# Fitting an antibody to the helices of a TrfB-related protein

How can antibody loops grip a mostly helical surface where greasy side chains lie among charged ones? The nonpolar patches need covering, while nearby charges need partners or access to water. That is the problem posed by this site on a TrfB-related DNA-binding protein from Massilia.

Target sequence: MTPAEFQACVPLVPQLSSERVSAARAVLVDDEKQVDVASRYGITRQAVNNSVKVMWETFQTYQAAKQIEADMTEAALPPGWRVATVAAPGELLDRLQTDVAAAAAAAGIEC

Starting antibody Fv: VH: QVQLQETGGGLVQPGGSMKISCVTSGFESKDYPMSWVRQSPGKGLEWVAEIRNRFFDYTTYYAPSVKGRFTVSRDDSQNMVYLQMNNLRAEDTGIYYCAQVRLILQDMQYWGQGTTVTVSS VL: DIVLTQTPLTLPVSPGQRATISCRASQSLSSELFNLFNWYQQKPGQPPKLLVHAASVLASGVPARFSGSGSGTDFTLTIHPVEPEDFATYYCQQGLGNIFTFGGGTKLEIK

The two are predicted to dock like this:
């Protein structure tokens, strides 16, 4: 689990205290052992594991929902169309958006 | 780059024992449930066993046909999953696949190429 | 135990035709979030490949000529038009509870 993925799931687990969220981060992002994290936060290993499990299940649910949305979105496009997310210099992205808009207009698709 | 590779299959006599292995790479296999699925010409695909990840205390589940005879285990430090098969029967003959399970979707996204187990006199 | 009854066992079709494969579960497979029902394609000498998840969501890269439908106990895979590369064996699979089960398979054959 990346730091960004973890942070995106934090608002989805309002039932976890900030200390429990920090304990889950230490295990899921930093790959620390649960016993070491338990000692650091002064809580039981079971409490660390419960926090990790809640966050891990939330992340799996989030990933499943994202996958379903992505697959359904791709299936609704014309043949040969795909969705991609790219990071590039802004001028290149502006040119790409212009080319995509032209292709969409030619295919009768509203962007 | 996701790879699952099963090894350890071969010929074994009825009543014998065999241990097969699955090595994984290209994903964090320790974070996922892992399953064994077997296939024979007469029976098609049959789920055999699953082992959950460390957050679920490595809990194991078995198909009724193998419960009490088979034991699934894992070694996360080596990215390995094992299936110990005891008291083997002719109906256990088949190709054994390991697969990565997605817990929420309850599907099997990545599969190995399989290893053949033959139980015959 | 949940039993999946898959029909037909063998389905001869010509390329260009419609193929319809049915799978019936002995009890409902709907959860609060997803239908816990999947389809796999298997070609000779290869492992199974995930084709449809959540009953109706095509896996990435699966052509739009494939369609999954159904909920509860009755599920259908449709291929239209059938292409030469679609001749394979198709399996349904359920994931409700802690035990997975597969249907008996449907061999799609050239007529």
């Amino acid at each position: 689990m990346t730091p960004a993925e973890f942070q995106a799931c934090v608002p989805l687990v309002p039932q976890l205290s900030s200390e429990r969220v920090s304990a889950a981060r230490a295990v899921l992002v930093d790959d620390e052992k649960q016993v070491d994290v338990a000692s650091r936060y002064g809580i039981t290993r079971q409490a660390v594991n419960n926090s990790v499990k809640v966050m891990w299940e939330t992340f799996q649910t989030y990933q499943a929902a994202k996958q379903i949305e992505a697959d359904m979105t791709e299936a609704a496009l014309p043949p040969g169309w795909r969705v991609a997310t790219v990071a590039a210099p802004g001028e290149l992205l502006d040119r790409l958006q212009t080319d995509v808009a032209a292709a969409a207009a030619a295919a009768g698709i509203e962007c | 780059q996701v790879q699952l590779q099963e090894t350890g299959g071969g010929l074994v006599q009825p009543g014998g024992s065999m241990k097969i292995s699955c090595v994984t790479s290209g994903f964090e296999s320790k974070d996922y449930p892992m399953s064994w699925v077997r296939q024979s010409p007469g029976k098609g695909l049959e789920w055999v066993a699953e082992i959950r990840n460390r957050f679920f205390d490595y809990t194991t589940y078995y198909a009724p046909s193998v419960k009490g005879r088979f034991t699934v285990s894992r070694d996360d430090s080596q990215n390995m999953v094992y299936l110990q098969m005891n008291n083997l029967r002719a109906e256990d003959t088949g190709i054994y696949y390991c697969a990565q399970v997605r817990l929420i979707l309850q599907d099997m996204q990545y599969w190995g190429q399989g290893t053949t187990v033959t139980v015959s006199s | 135990d949940i039993v999946l009854t898959q029909t037909p066992l063998t389905l001869p079709v010509s390329p260009g035709q419609r193929a319809t494969i049915s799978c019936r579960a002995s009890q409902s497979l709907s959860s609060e979030l997803f239908n816990l029902f999947n389809w796999y394609q298997q070609k000779p000498g290869q492992p199974p490949k995930l084709l449809v998840h959540a009953a109706s969501v095509l896996a990435s890269g699966v052509p739009a000529r494939f369609s999954g439908s159904g909920s509860g106990t009755d599920f259908t895979l449709t291929i239209h038009p059938v292409e030469p590369e679609d001749f394979a064996t198709y399996y349904c699979q359920q994931g409700l509870g802690n035990i997975f089960t597969f249907g008996g398979g449907t061999k799609l054959e050239i007529k």

All structures and binding outcomes here are computed, not measured. Numbering runs sequentially along each chain, and antibody residues are marked heavy or light. Each variant is compared with the baseline, the best design so far.

## 1. What follows from heavy Asn53 to Phe with light Phe100 to Leu?

Heavy Asn53, in CDR-H2, grazes target Trp56, while light Phe100 has no steady contact. The pair is predicted to strengthen binding and becomes the baseline.

Heavy Phe53 and Asp31 now pack against target Trp56, which heavy Phe56 and Leu103 cease to do, and heavy Arg54 gains a salt bridge to target Asp31. Light Leu100 makes no lasting contact. Ring-to-ring packing is a plausible cause, though neither substitution is tested alone.

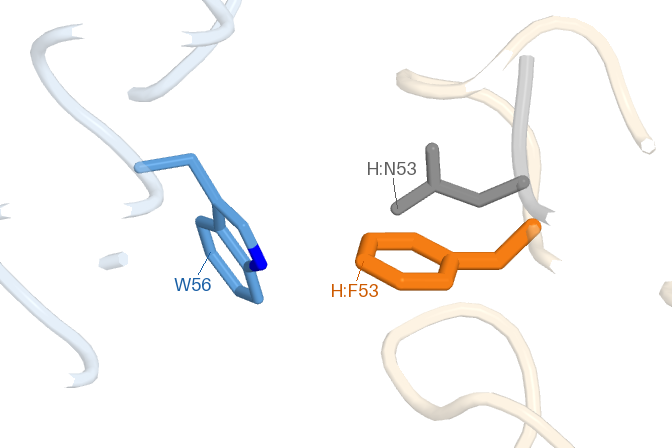
Heavy Asn53 to Phe beside target Trp56, with the old side chain gray, the new one orange and the target blue. Only one of the repeated predictions is pictured each time, with dashes for its possible hydrogen bonds; the text goes by what most predictions agree on, which may be fewer bonds.

## 2. How do heavy Arg54 to Asn and Phe55 to Gln fare?

Heavy Arg54 pairs with target Asp31, and heavy Phe55 rests on target Leu28, Val52 and Trp56. Predicted affinity is far lower, with no reliable pose. Losing both a charge and a nonpolar ring could explain this.

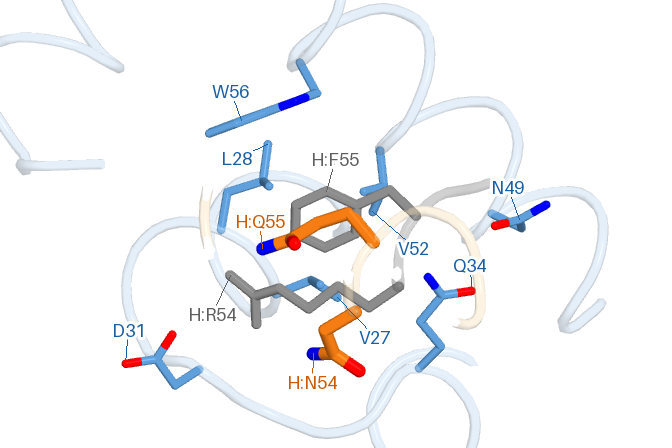
Heavy Phe55 to Gln and Arg54 to Asn near target Leu28, Asp31, Val52 and Trp56.

## 3. What about heavy Phe53 to Leu with light Phe34 to Ala?

The heavy ring lies against target Trp56, and the light ring, in CDR-L1, against target Ala64 and Ile68. The variant is predicted to weaken binding greatly and cannot be placed with confidence. Smaller side chains probably leave both patches less well covered.

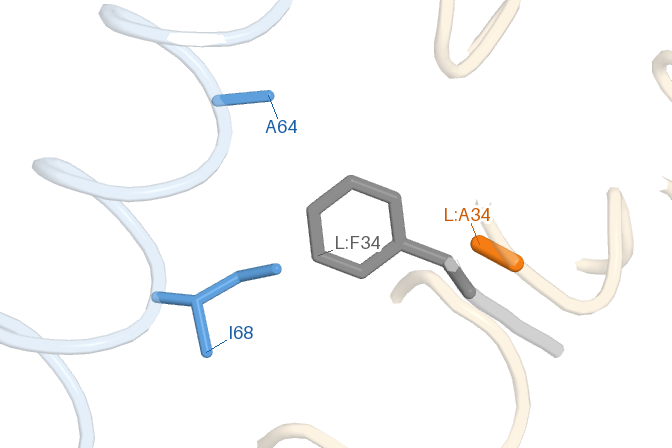
Light Phe34 to Ala beside target Ala64 and Ile68.

## 4. What does heavy Phe56 to Leu do alone?

This CDR-H2 ring packs against target Lys53 and Glu57. The substitution is predicted to be deleterious.

Leucine retains the contact with target Lys53 but loses Glu57, and a new salt bridge from heavy Asp57 to target Lys53 does not compensate. A broad ring may better span the carbon stems of these charged side chains.

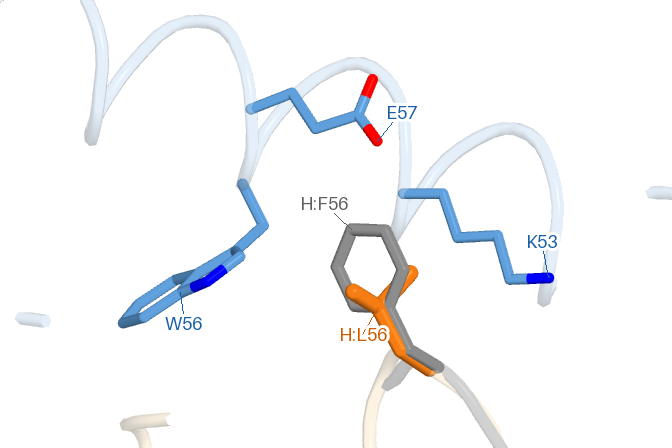
Heavy Phe56 to Leu with target Lys53, Trp56 and Glu57.

## 5. How does heavy Phe55 to Met combine with heavy Arg102 to Tyr?

Heavy Phe55 covers target Leu28, Val52 and Trp56, while heavy Arg102, in CDR-H3, brushes target Gln67. Predicted affinity falls sharply, and the pose is uncertain. Flexible methionine may be a poor stand-in for a flat ring, but the tyrosine could also be responsible.

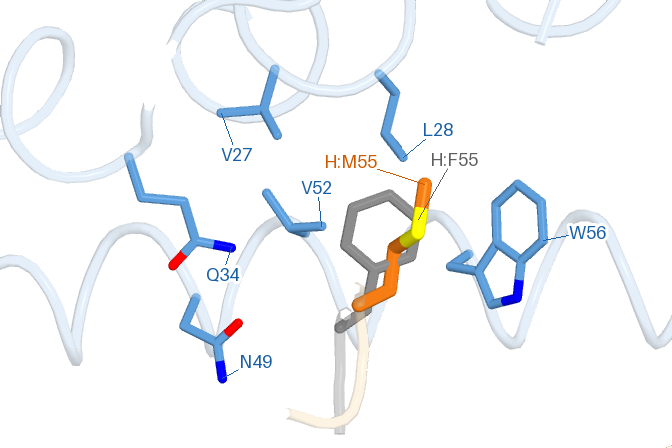
Heavy Phe55 to Met, laid onto the earlier design's pose, near target Leu28, Val52 and Trp56.

## 6. What comes of heavy Asp31 to Asn and light Glu32 to Lys?

Heavy Asp31, in CDR-H1, leans on target Trp56, and light Glu32 has no regular partner. The pair is predicted to be neutral, so the baseline stays.

Heavy Asn31 preserves the packing, light Lys32 remains unengaged, and heavy Lys30 forms a salt bridge with target Asp31. Asparagine resembles aspartate in shape, suggesting that this packing does not need the charge.

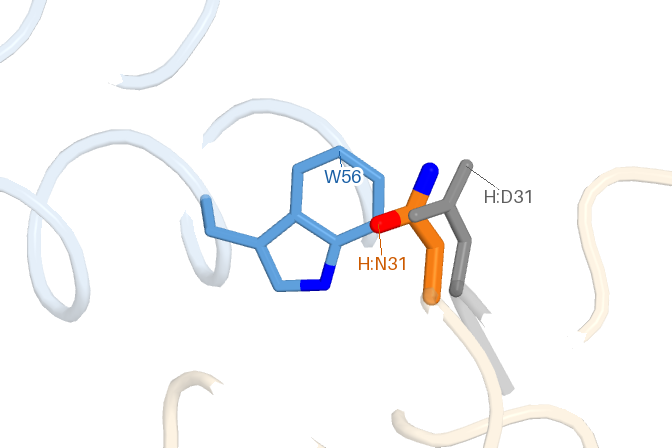
Heavy Asp31 to Asn beside target Trp56.

## 7. What happens with heavy Leu103 to Arg?

This CDR-H3 leucine only skims target Trp56, Glu57 and Gln60. The substitution is predicted to weaken binding severely, leaving no dependable pose. Such faint contacts do not explain so large an effect, though a long, charged side chain might crowd the interface or disturb the loop.

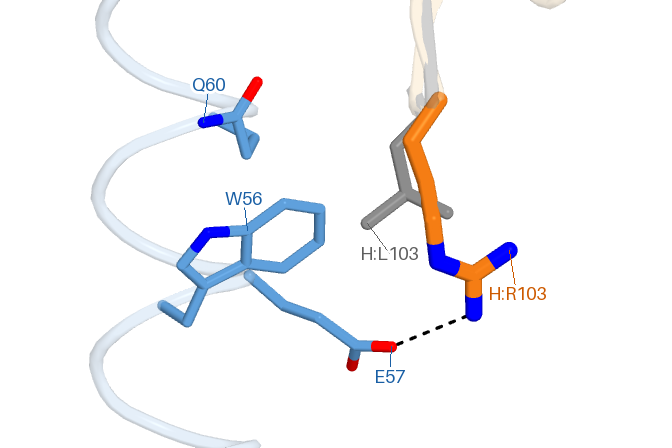
Heavy Leu103 to Arg near target Trp56, Glu57 and Gln60.

## 8. How do light Ala59 to Val and Ser60 to Asp compare?

In CDR-L2, light Ala59 just reaches target Asp71, and light Ser60 hydrogen-bonds to target Glu74. Predicted affinity is much lower, and no convincing complex emerges. The new aspartate may be repelled by these acidic residues, and valine's bulk could contribute.

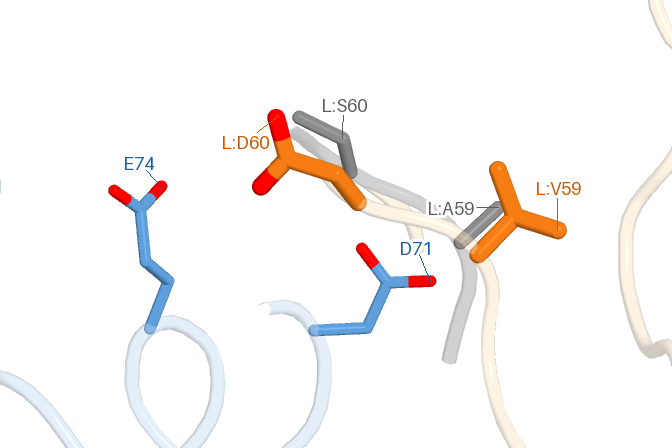
Light Ser60 to Asp and Ala59 to Val beside target Asp71 and Glu74.

## 9. What of heavy Phe53 to Val, heavy Leu103 to Gly and light Val57 to Thr?

Heavy Phe53 packs on target Trp56, heavy Leu103 sits at the margin, and light Val57 contacts target Ile68 and Met72. The combination is predicted to be strongly deleterious, with the pose unresolved. Each substitution removes nonpolar surface, so any of them could be the cause.

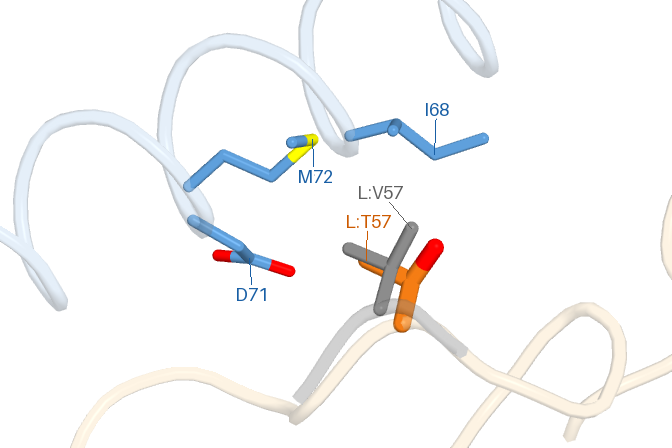
Light Val57 to Thr with target Ile68, Asp71 and Met72.

## 10. What results from heavy Asp31 to Met and Ile104 to Thr?

Heavy Asp31 adjoins target Trp56, and heavy Ile104, in CDR-H3, nestles against target Gln60, Thr61 and Ala64. The pair is predicted to weaken binding greatly and yields no trustworthy pose. Smaller, polar threonine may fit this stretch of helix poorly, though methionine's role is unknown.

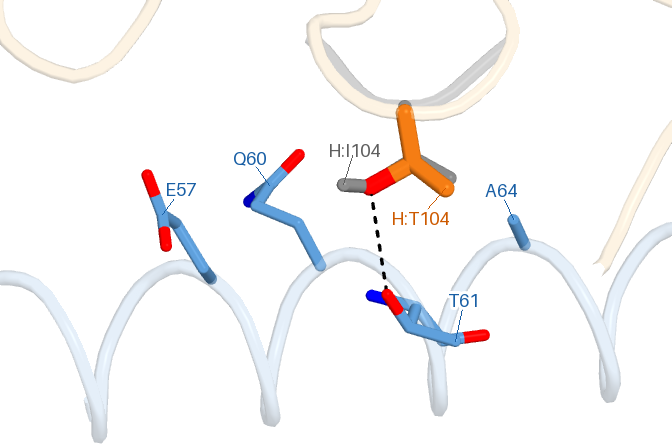
Heavy Ile104 to Thr near target Gln60, Thr61 and Ala64.

## 11. How do heavy Phe53 to Tyr and Phe55 to Arg perform?

Both rings meet target Trp56, and heavy Phe55 also reaches target Leu28 and Val52. Predicted affinity drops steeply, and the placement is in doubt. Putting arginine's charge on a greasy patch is probably costly, but the added hydroxyl may matter too.

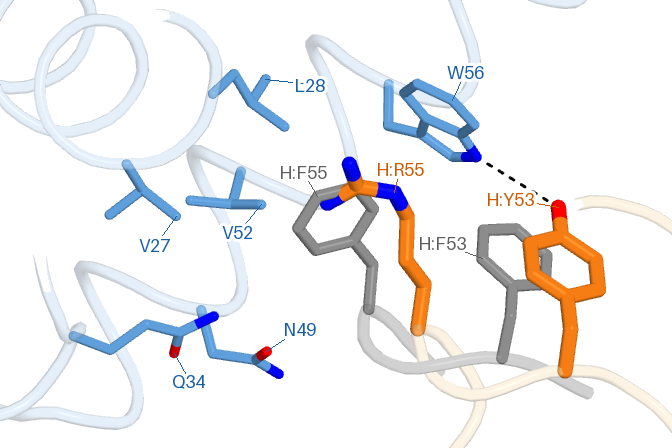
Heavy Phe55 to Arg and Phe53 to Tyr near target Leu28, Val52 and Trp56.

## 12. What about heavy Asp31 to Thr with Ile104 to Leu?

The original residues contact target Trp56 and the Gln60, Thr61 and Ala64 patch, respectively. This variant is predicted to be highly deleterious, without a credible pose. Leucine is as greasy as isoleucine, so branching may matter, but heavy Asp31 changes in both variants that alter heavy Ile104.

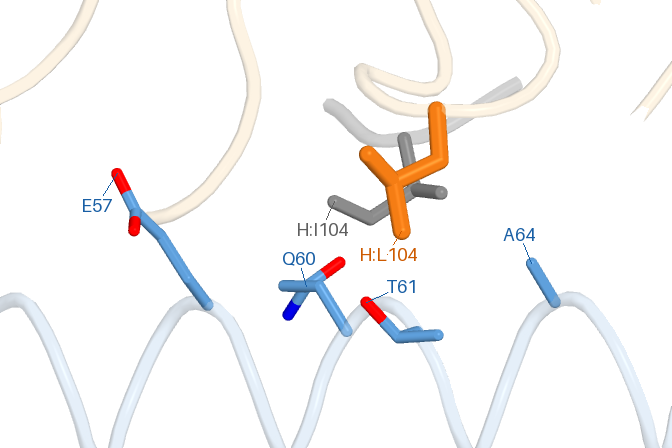
Heavy Ile104 to Leu near target Gln60, Thr61 and Ala64.

## 13. What does heavy Arg102 to Asn do alone?

The arginine makes only glancing contact with target Gln67. Predicted affinity is higher, and this variant becomes the baseline.

Heavy Asn102 has no steady contact itself. Heavy Leu103 now packs on target Gln60, and light His53 takes over from light Phe34 at target Ile68. The benefit seems indirect: a smaller side chain may let neighboring residues settle.

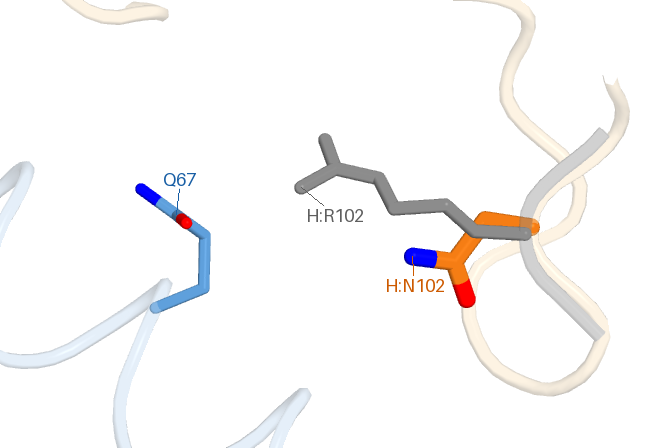
Heavy Arg102 to Asn beside target Gln67.

## 14. What follows from heavy Lys30 to Arg, heavy Phe55 to Tyr and light Leu96 to Tyr?

Of these, only heavy Phe55 holds steady contacts, with target Leu28, Val52 and Trp56. The set is predicted to be beneficial and is carried forward as the baseline.

Heavy Tyr55 keeps that packing, heavy Arg30 grazes target Asp31, and light Tyr96 finds no stable partner. Heavy Asp57 gains a salt bridge to target Lys53, light Phe34 returns to target Ile68, and heavy Leu103 loses its packing on target Gln60. Tyrosine's ring appears to suit the patch, but no single substitution can be credited.

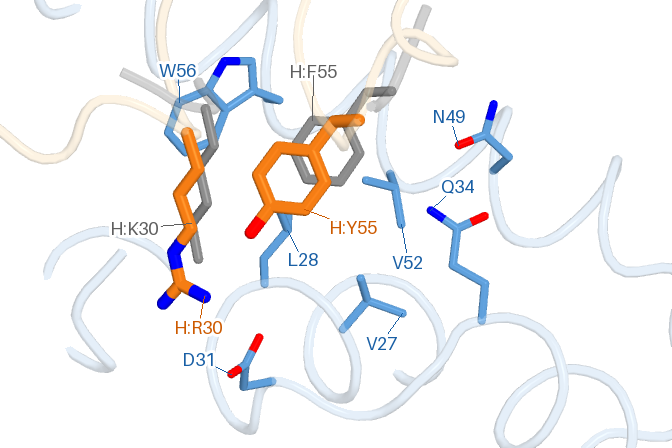
Heavy Phe55 to Tyr and Lys30 to Arg near target Leu28, Asp31, Val52 and Trp56.

## 15. How do heavy Phe53 to Glu and Tyr55 to Ser fare?

Both rings press on target Trp56, with heavy Tyr55 also covering target Leu28 and Val52. The pair is predicted to weaken binding greatly.

Heavy Glu53 hardly reaches target Trp56. Heavy Ser55 packs against that tryptophan and hydrogen-bonds to it, but loses target Leu28 and Val52. Contacts with target Lys53, Glu57 and Ala65 are also lost elsewhere. A hydrogen bond apparently cannot replace this much aromatic surface.

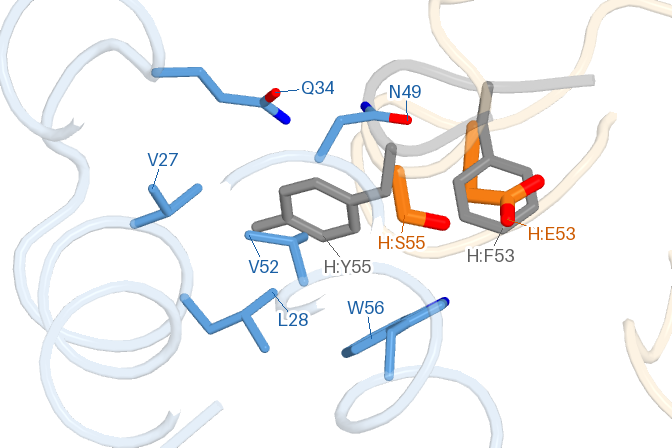
Heavy Tyr55 to Ser and Phe53 to Glu near target Leu28, Val52 and Trp56.

## What this target wants from a binder

The best design is variant 14, with a confidently modelled interface and far higher predicted affinity than the start. It carries heavy Arg30, Phe53, Tyr55 and Asn102, and light Tyr96 and Leu100.

Final sequence: VH: QVQLQETGGGLVQPGGSMKISCVTSGFESRDYPMSWVRQSPGKGLEWVAEIRFRYFDYTTYYAPSVKGRFTVSRDDSQNMVYLQMNNLRAEDTGIYYCAQVNLILQDMQYWGQGTTVTVSS VL: DIVLTQTPLTLPVSPGQRATISCRASQSLSSELFNLFNWYQQKPGQPPKLLVHAASVLASGVPARFSGSGSGTDFTLTIHPVEPEDFATYYCQQGYGNILTFGGGTKLEIK

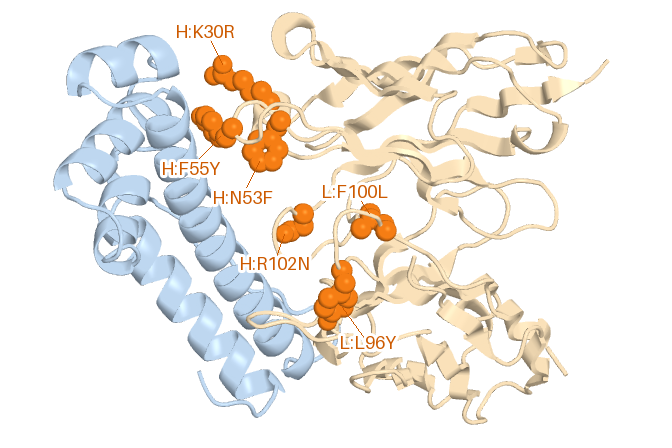
The final complex, with the target pale blue, the antibody pale orange and side chains that differ from the start as orange spheres.

The predictions favor aromatic rings around target Trp56: Phe at heavy 53, Tyr or Phe at heavy 55 reaching target Leu28 and Val52, and Phe at heavy 56 spanning target Lys53 and Glu57. Farther along the helix, they favor keeping nonpolar heavy Ile104 and Leu105 and light Phe34 and Val57 over the stretch from target Gln60 to Met72.

Polar contacts complete the modelled interface. Heavy Arg54 pairs with target Asp31 and heavy Asp57 with target Lys53, while light His53 and Ser60 hydrogen-bond to target Asp71 and Glu74, respectively.

Single substitutions favor Asn over Arg at heavy 102, and argue against Leu at heavy 56 and Arg at heavy 103. Less certainly, because the evidence comes from combined substitutions, the predictions discourage removing the rings at heavy 53 and 55, shrinking the nonpolar side chains, or placing an acid beside target Glu74.